# Shaping a minibinder for an ASCH domain protein

Our target is an ASCH domain protein from Clostridia, and the sequence here may be just one domain of it. The site we are looking at brings together strands, loops and helices, with hydrophobic side chains set among charged ones. Facing it is a 69-residue minibinder, which presents its first helix, a connecting loop and its second helix.

Target sequence: MLHEMSLFSGPFEQIKSGGKTIEVRLNDSKRQKVHPGDVIRFFKLPERREILLVRVVGRCEFASFAELYATAPPAAFGGTSAEQLLAETYEIYTPEQERQYGALGLQITLLPPA

Starting binder: MSEELRREMERELEREVKKVYDKFELRVGGKISADEDSDFFKELEKEAREVRREIRREYGVDDEEEEEQ

The predicted pose of the binder on its target:
Amino acid sequence: MLHEMSLFSGPFEQIKSGGKTIEVRLNDSKRQKVHPGDVIRFFKLPERREILLVRVVGRCEFASFAELYATAPPAAFGGTSAEQLLAETYEIYTPEQERQYGALGLQITLLPPA
Amino acid sequence: MSEELRREMERELEREVKKVYDKFELRVGGKISADEDSDFFKELEKEAREVRREIRREYGVDDEEEEEQ
Repeated sequence: MLHEMSLFSGPFEQIKSGGKTIEVRLNDSKRQKVHPGDVIRFFKLPERREILLVRVVGRCEFASFAELYATAPPAAFGGTSAEQLLAETYEIYTPEQERQYGALGLQITLLPPA
Repeated sequence: MSEELRREMERELEREVKKVYDKFELRVGGKISADEDSDFFKELEKEAREVRREIRREYGVDDEEEEEQ
């Protein structure tokens, strides 16, 4: 299965370099369709010209982003501390959305360019 | 519009839209993935569209003639 998602330049470059190995999303209906073995095509914002292909090698669901960020060193998520990652995550998702859907961690590995 | 002028406009569009994206990315510390369905991202795209519209107007381009990237 192929999924398409966008990334700001920071997370994009961190996946490209191999530093960020876990992608974090709200576990909404779109993300519930993403399974181990699937491929994600990431587009680099804003131009969406540069892409990365990754394979999903693991999938973990959590009731909260705090629980998710406790599972690995901050660098695996592309950040520097769990507290900062959590605060910044709430700029994008609300606690209500978190309660309704939960948090999703996708372990990813780079694929060769398509 | 001349090819030369169109290329100038496209460079300005790219620069100014990137400034909008950089501003929003900075609000989330430059480390958090975008989510195109979020209200955060919808506000970003609204501001980016306004910037694109203003620049295209400066160059005399009809808003409906070119596909946004």

Everything you will hear about structure and binding is a computer prediction, with nothing measured at the bench. Each mutant carries one swap and is compared with the current lead, the best design up to that point.

## The end of the first helix

We begin with E25K, in the binder's first helix, and it is expected to hurt binding. The original glutamate rests against the target's F8 and hydrogen-bonds to S9 and to the backbone of G10. Lysine keeps its hold on F8 and S9 but loses G10. A backbone NH needs an acceptor, so a plausible reading is that lysine's amine cannot stand in for the carboxylate.

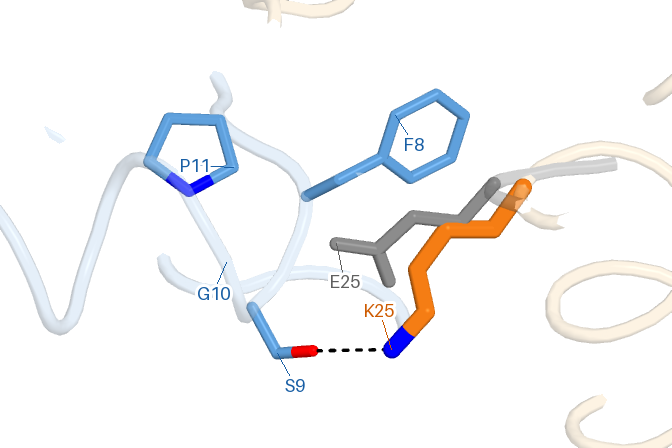
The E25K swap beside F8, S9 and G10, with the old side chain in gray, the new one in orange and target residues in blue. The close-ups each come from a single predicted structure, whose polar contacts are dashed; the text goes by what most predictions agree on, which may be fewer bonds.

What if the negative charge stays? E25D is also expected to hurt. Aspartate still touches the target's F8, but the hydrogen bonds to S9 and G10 are gone. It is one carbon shorter than glutamate, which suggests that reach matters here as well as charge.

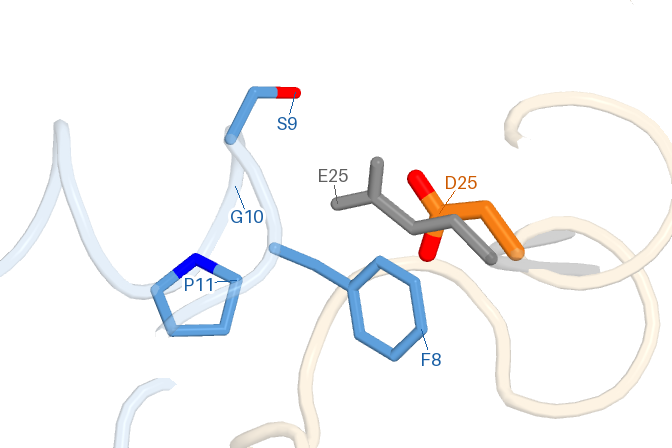
E25D, shown with the target's F8, S9, G10 and P11.

One turn along the helix comes V28I, a swap expected to help. Valine lies against the target's E91 and I92. Isoleucine keeps those neighbors and extends to F8, so its extra carbon probably fills space between hydrophobic side chains. The binder's loop adjusts too: S33 trades the target's E23 for L7 and the backbone of F8, while A34 lets go of F8 and R25. This mutant becomes the current lead.

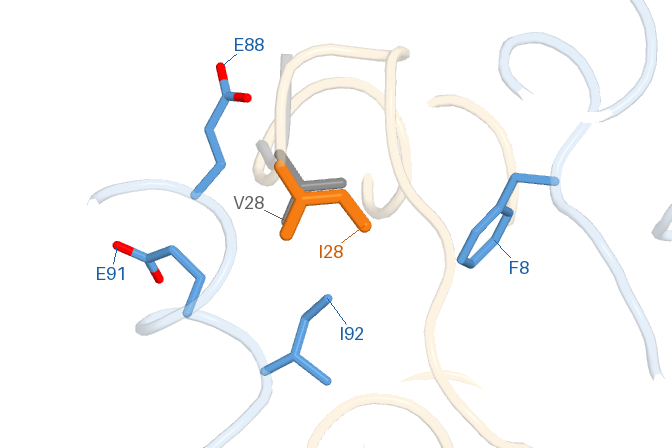
V28I among the target's F8, E88, E91 and I92.

## The loop and the second helix

Reversing a charge in the loop with K31E is expected to make little difference. Lysine sits against the target's G78 and G79. Glutamate shifts toward T80, Q84 and E88, hydrogen-bonding to T80 and, through its own backbone, to E88. But it also brings a negative charge close to E88, and the binder's I28 loses touch with I92. Gains and costs may simply cancel, and we keep the lysine.

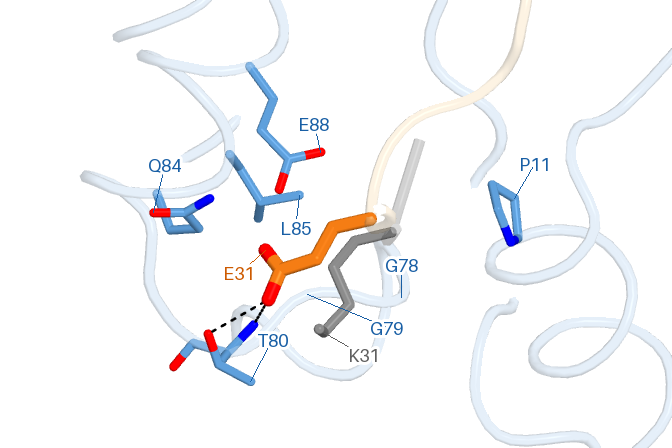
K31E with the target's G78, G79, T80, Q84 and E88.

For E54R, in the second helix, the predicted effect is again negligible. Neither glutamate nor arginine makes a lasting contact with the target, so there is little for the swap to change. We leave it behind.

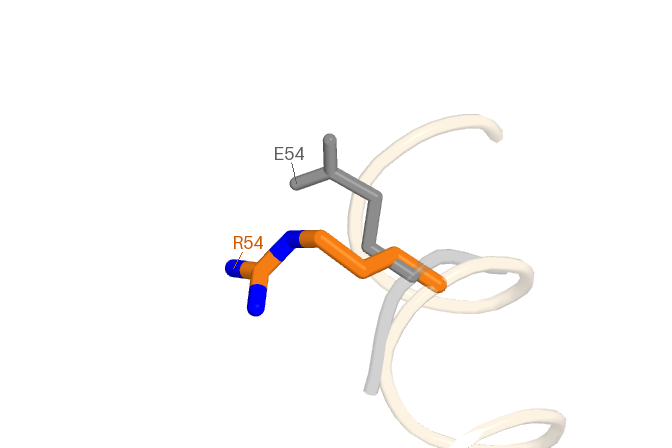
E54R, with no target residue near enough to be drawn.

Back in the loop, I32V is expected to be neutral. Isoleucine touches the target's E88, T89 and I92. The smaller valine keeps only E88, adding a hydrogen bond to it from the binder's backbone. The position seems to tolerate a little less bulk, but the current lead stays as it is.

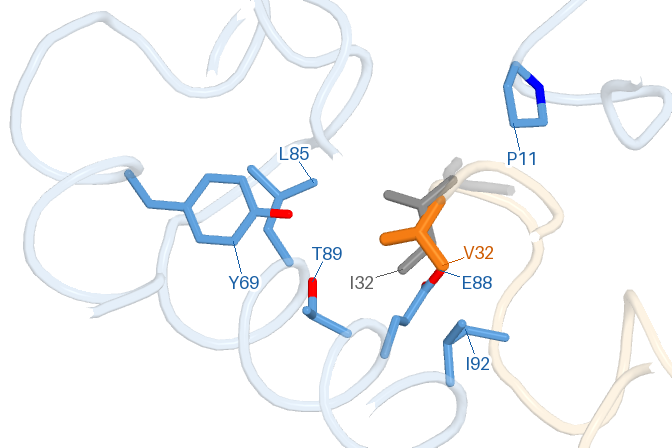
I32V near the target's L85, E88, T89 and I92.

## Along the first helix

Y21H puts a smaller ring in the first helix and is expected to hurt. In the current lead, tyrosine spans the target's F8, L45 and P46. Histidine stays with L45 and P46 but no longer reaches F8. The likely cost is that a smaller, more polar ring covers this hydrophobic patch less well.

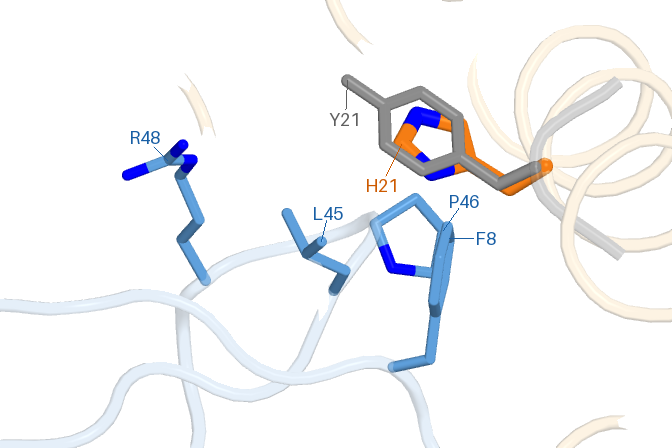
Y21H facing the target's F8, L45 and P46.

We return to position 25 with E25L, and we expect this swap to hurt binding. The glutamate here touches the target's F8 and S9 and hydrogen-bonds to the backbone at S9 and G10. Leucine retains only F8. It suits an aromatic neighbor well enough, but its side chain has nothing to offer those polar backbone groups.

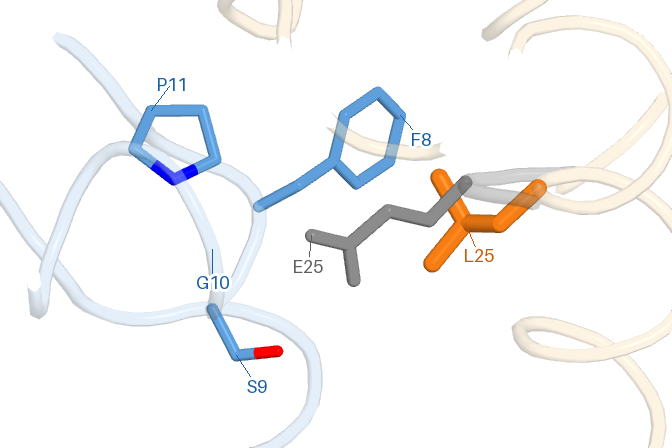
E25L alongside the target's F8, S9 and G10.

## Through the loop and back to the helix

G29H, just where the first helix gives way to the loop, is expected to hurt badly. Glycine only grazes the target's E88, whereas histidine leans on it and hydrogen-bonds to both Q84 and E88. Those new contacts do not explain the drop. Glycine can adopt backbone angles that other residues find costly, so the turn may depend on it. Farther along, the binder's K31 loses the target's G78, and S33 loses L7.

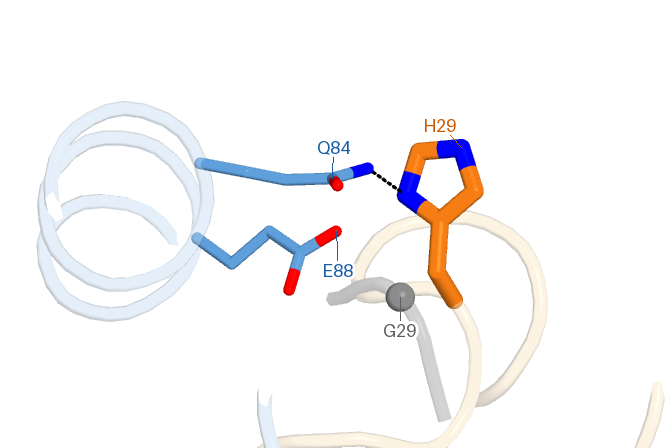
G29H next to the target's Q84 and E88.

The next loop mutant, S33I, is expected to do serious harm. Serine tucks against the target's L7 and hydrogen-bonds to the backbone of F8. Isoleucine has no hydroxyl and lies against I92 and Y93 instead, while the binder's E25 loses its bond to G10. I would infer that this spot needs a small polar group, and that a bulky hydrophobic one reseats the loop.

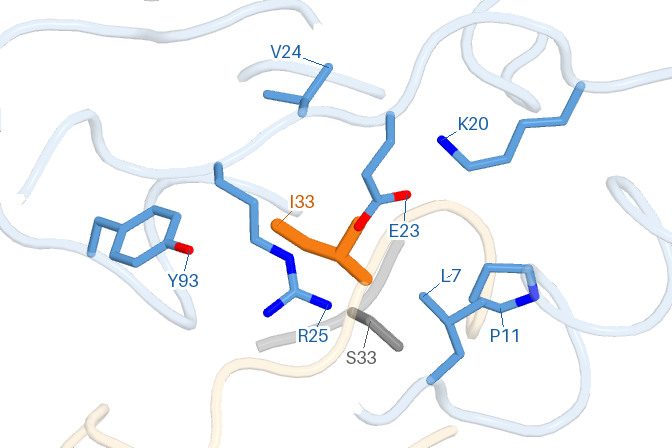
S33I with the target's L7, E23, R25 and Y93.

With D37K, also in the loop, the expectation is that the swap hurts. Aspartate forms salt bridges with the target's K30 and R31, despite the like charge of D28 nearby. Lysine finds no stable partner at all. The positive pair apparently matters more than the negative neighbor, making this a place for an acid.

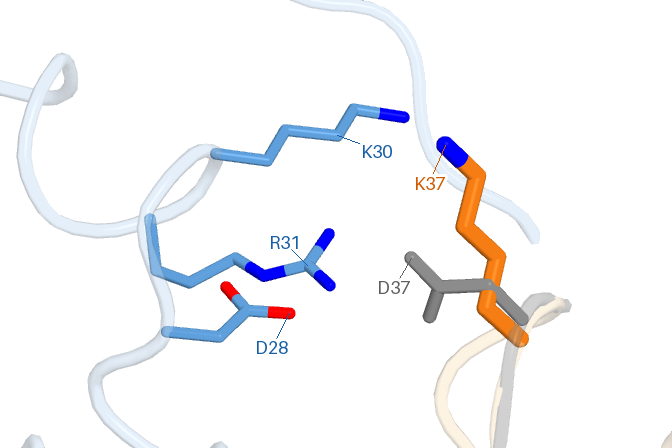
D37K opposite the target's D28, K30 and R31.

In the first helix again, E25R is expected to hurt a great deal. Arginine keeps contact with the target's F8 but gives up glutamate's backbone hydrogen bonds at S9 and G10, and the binder's Y21 comes off F8. Notice that lysine, aspartate, leucine and arginine all lose the bond to G10. That points to a need for an acceptor with glutamate's reach.

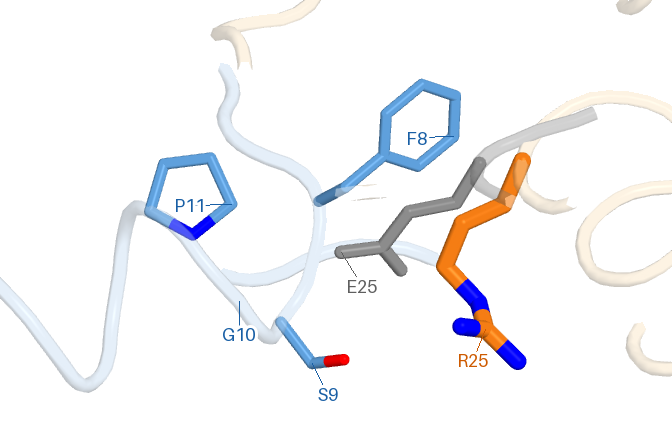
E25R beside the target's F8, S9, G10 and P11.

Now take A34V, in the loop, which is expected to help. Alanine touches the target's I92. Valine settles against F8 instead, and its backbone hydrogen-bonds to the target's R25. Around it, the binder's S33 returns to E23 and S38 meets I92, although D35 loses a salt bridge to the target's R25. The branched side chain probably fits against F8 more fully and steadies the loop. We carry this swap forward with V28I as the current lead.

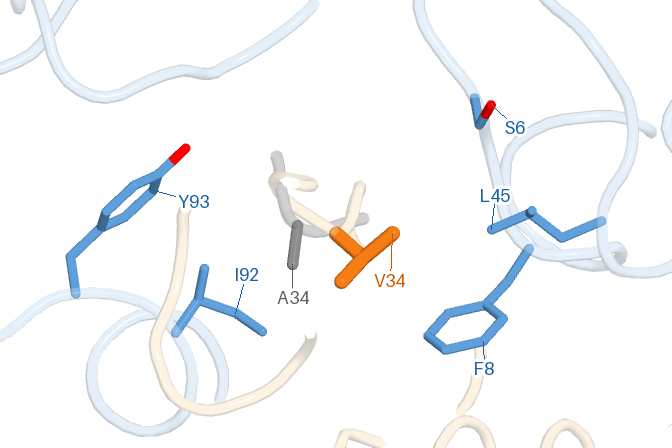
A34V among the target's S6, F8, L45, I92 and Y93.

I32R places a long, charged side chain in the loop, and we expect it to hurt severely. Isoleucine now touches just the target's E88. Arginine makes a salt bridge there, reaches I92 and hydrogen-bonds to the backbone of F77. Yet it also approaches the positive K20, and the binder's S38 and F40 both lose I92. Repulsion and disturbed packing seem to outweigh the new bonds.

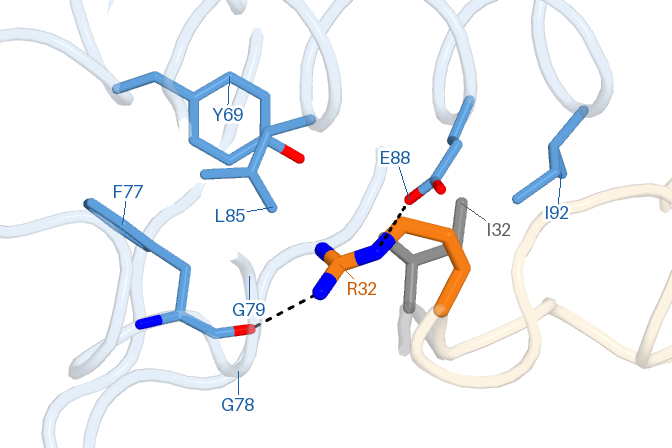
I32R with the target's Y69, F77, L85, E88 and I92.

I32V comes up again, this time with valine at 34, and no real change is expected. Valine keeps isoleucine's contact with the target's E88, adds a backbone hydrogen bond to it and touches L85, while the binder's Y21 slips off F8. Either compact hydrophobic residue appears to serve, and isoleucine stays.

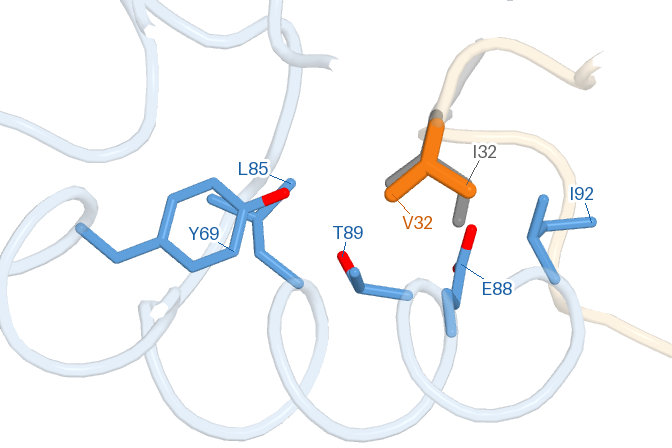
I32V in the A34V background, near the target's L85, E88 and I92.

Repeating K31E on the current lead is expected to leave binding about where it is. As before, the side chain leaves the target's G78, keeps G79 and hydrogen-bonds to T80, at the price of sitting near the negative E88. This position seems to accept either charge, and the swap is not kept.

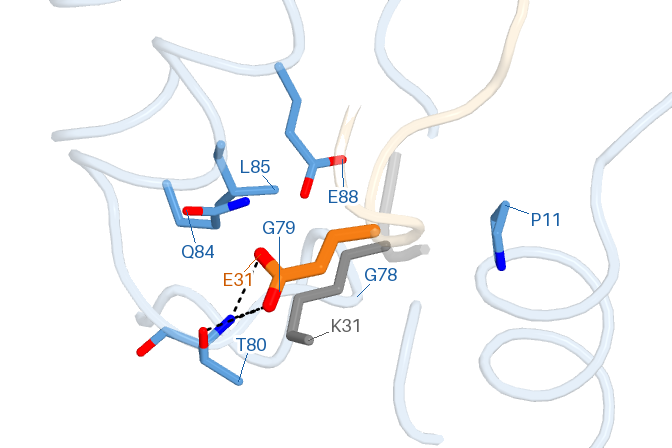
K31E in the A34V background, with the target's G79, T80, Q84 and E88.

## The face of the second helix

Shortening a second-helix side chain with L44V is expected neither to help nor to hurt. Leucine and valine both touch the target's F8. The binder's I28 loses F8 and I92, while its K31 gains contacts with Q84 and E88, so the shifts may balance out. The leucine remains.

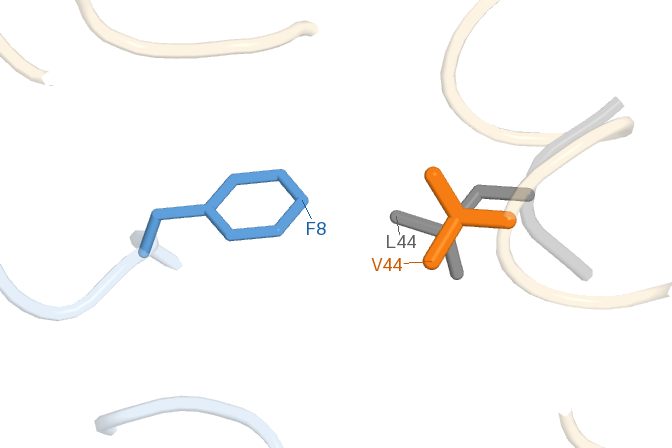
L44V against the target's F8.

One turn earlier in that helix, F41L is expected to hurt substantially. Phenylalanine lies against the target's L45, which leucine only brushes. The binder's E36 also loses its hydrogen bond to S6 and its salt bridge with R48, gaining one with the target's R31. The ring may therefore both cover L45 and support the neighboring loop.

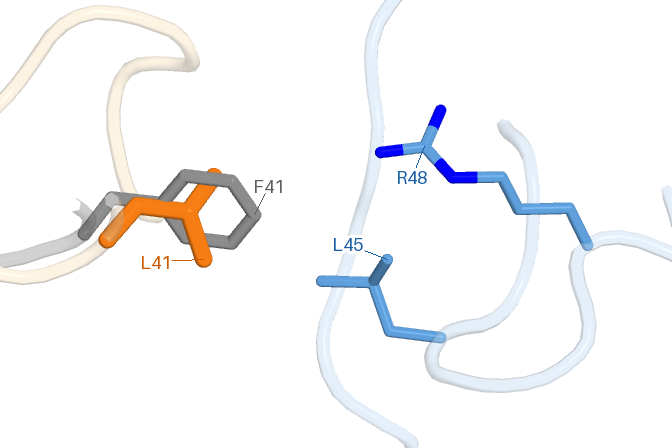
F41L near the target's L45 and R48.

## What this target wants

The best design overall carries V28I and A34V. It is predicted to bind far better than the starting binder, with a confidently modelled interface.

Final binder: MSEELRREMERELEREVKKVYDKFELRIGGKISVDEDSDFFKELEKEAREVRREIRREYGVDDEEEEEQ

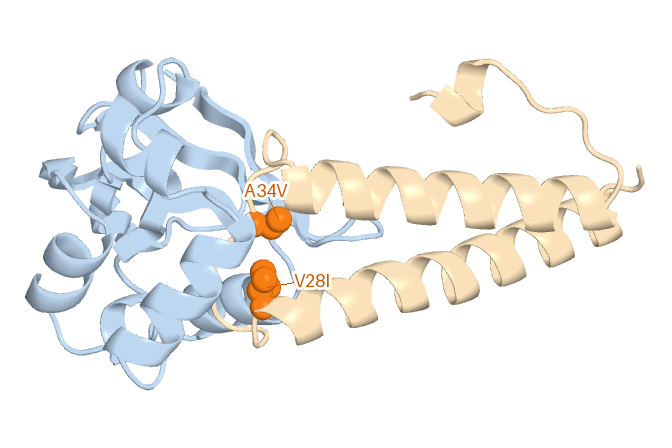
The final complex, with the target in pale blue, the binder in pale orange and the side chains that differ from the start as orange spheres.

The predictions favor hydrophobic cover around the target's F8, L45 and I92. On the binder, that means isoleucine at 28, valine at 34, tyrosine at 21 and phenylalanine at 41, with F40 and L44 also against F8. Both helpful swaps add a little branched bulk that reaches F8, whereas the smaller replacements at 21 and 41 are expected to weaken binding.

Around that center, the predictions favor specific polar groups: glutamate at binder position 25 for the backbone of the target's G10, a small serine at 33, and aspartate at 37 for the target's K30 and R31. Position 29 is best left as glycine, and 32 as a compact hydrophobic residue. There is more freedom at 31 and 54, and 44 accepts valine.

What the predictions warn against is positive charge at binder positions 25, 32 and 37, and extra bulk at 29 and 33. Histidine at 29 and arginine at 32 both make new bonds and are still expected to hurt badly, so judge a swap by what happens to its neighbors as well as by what it touches.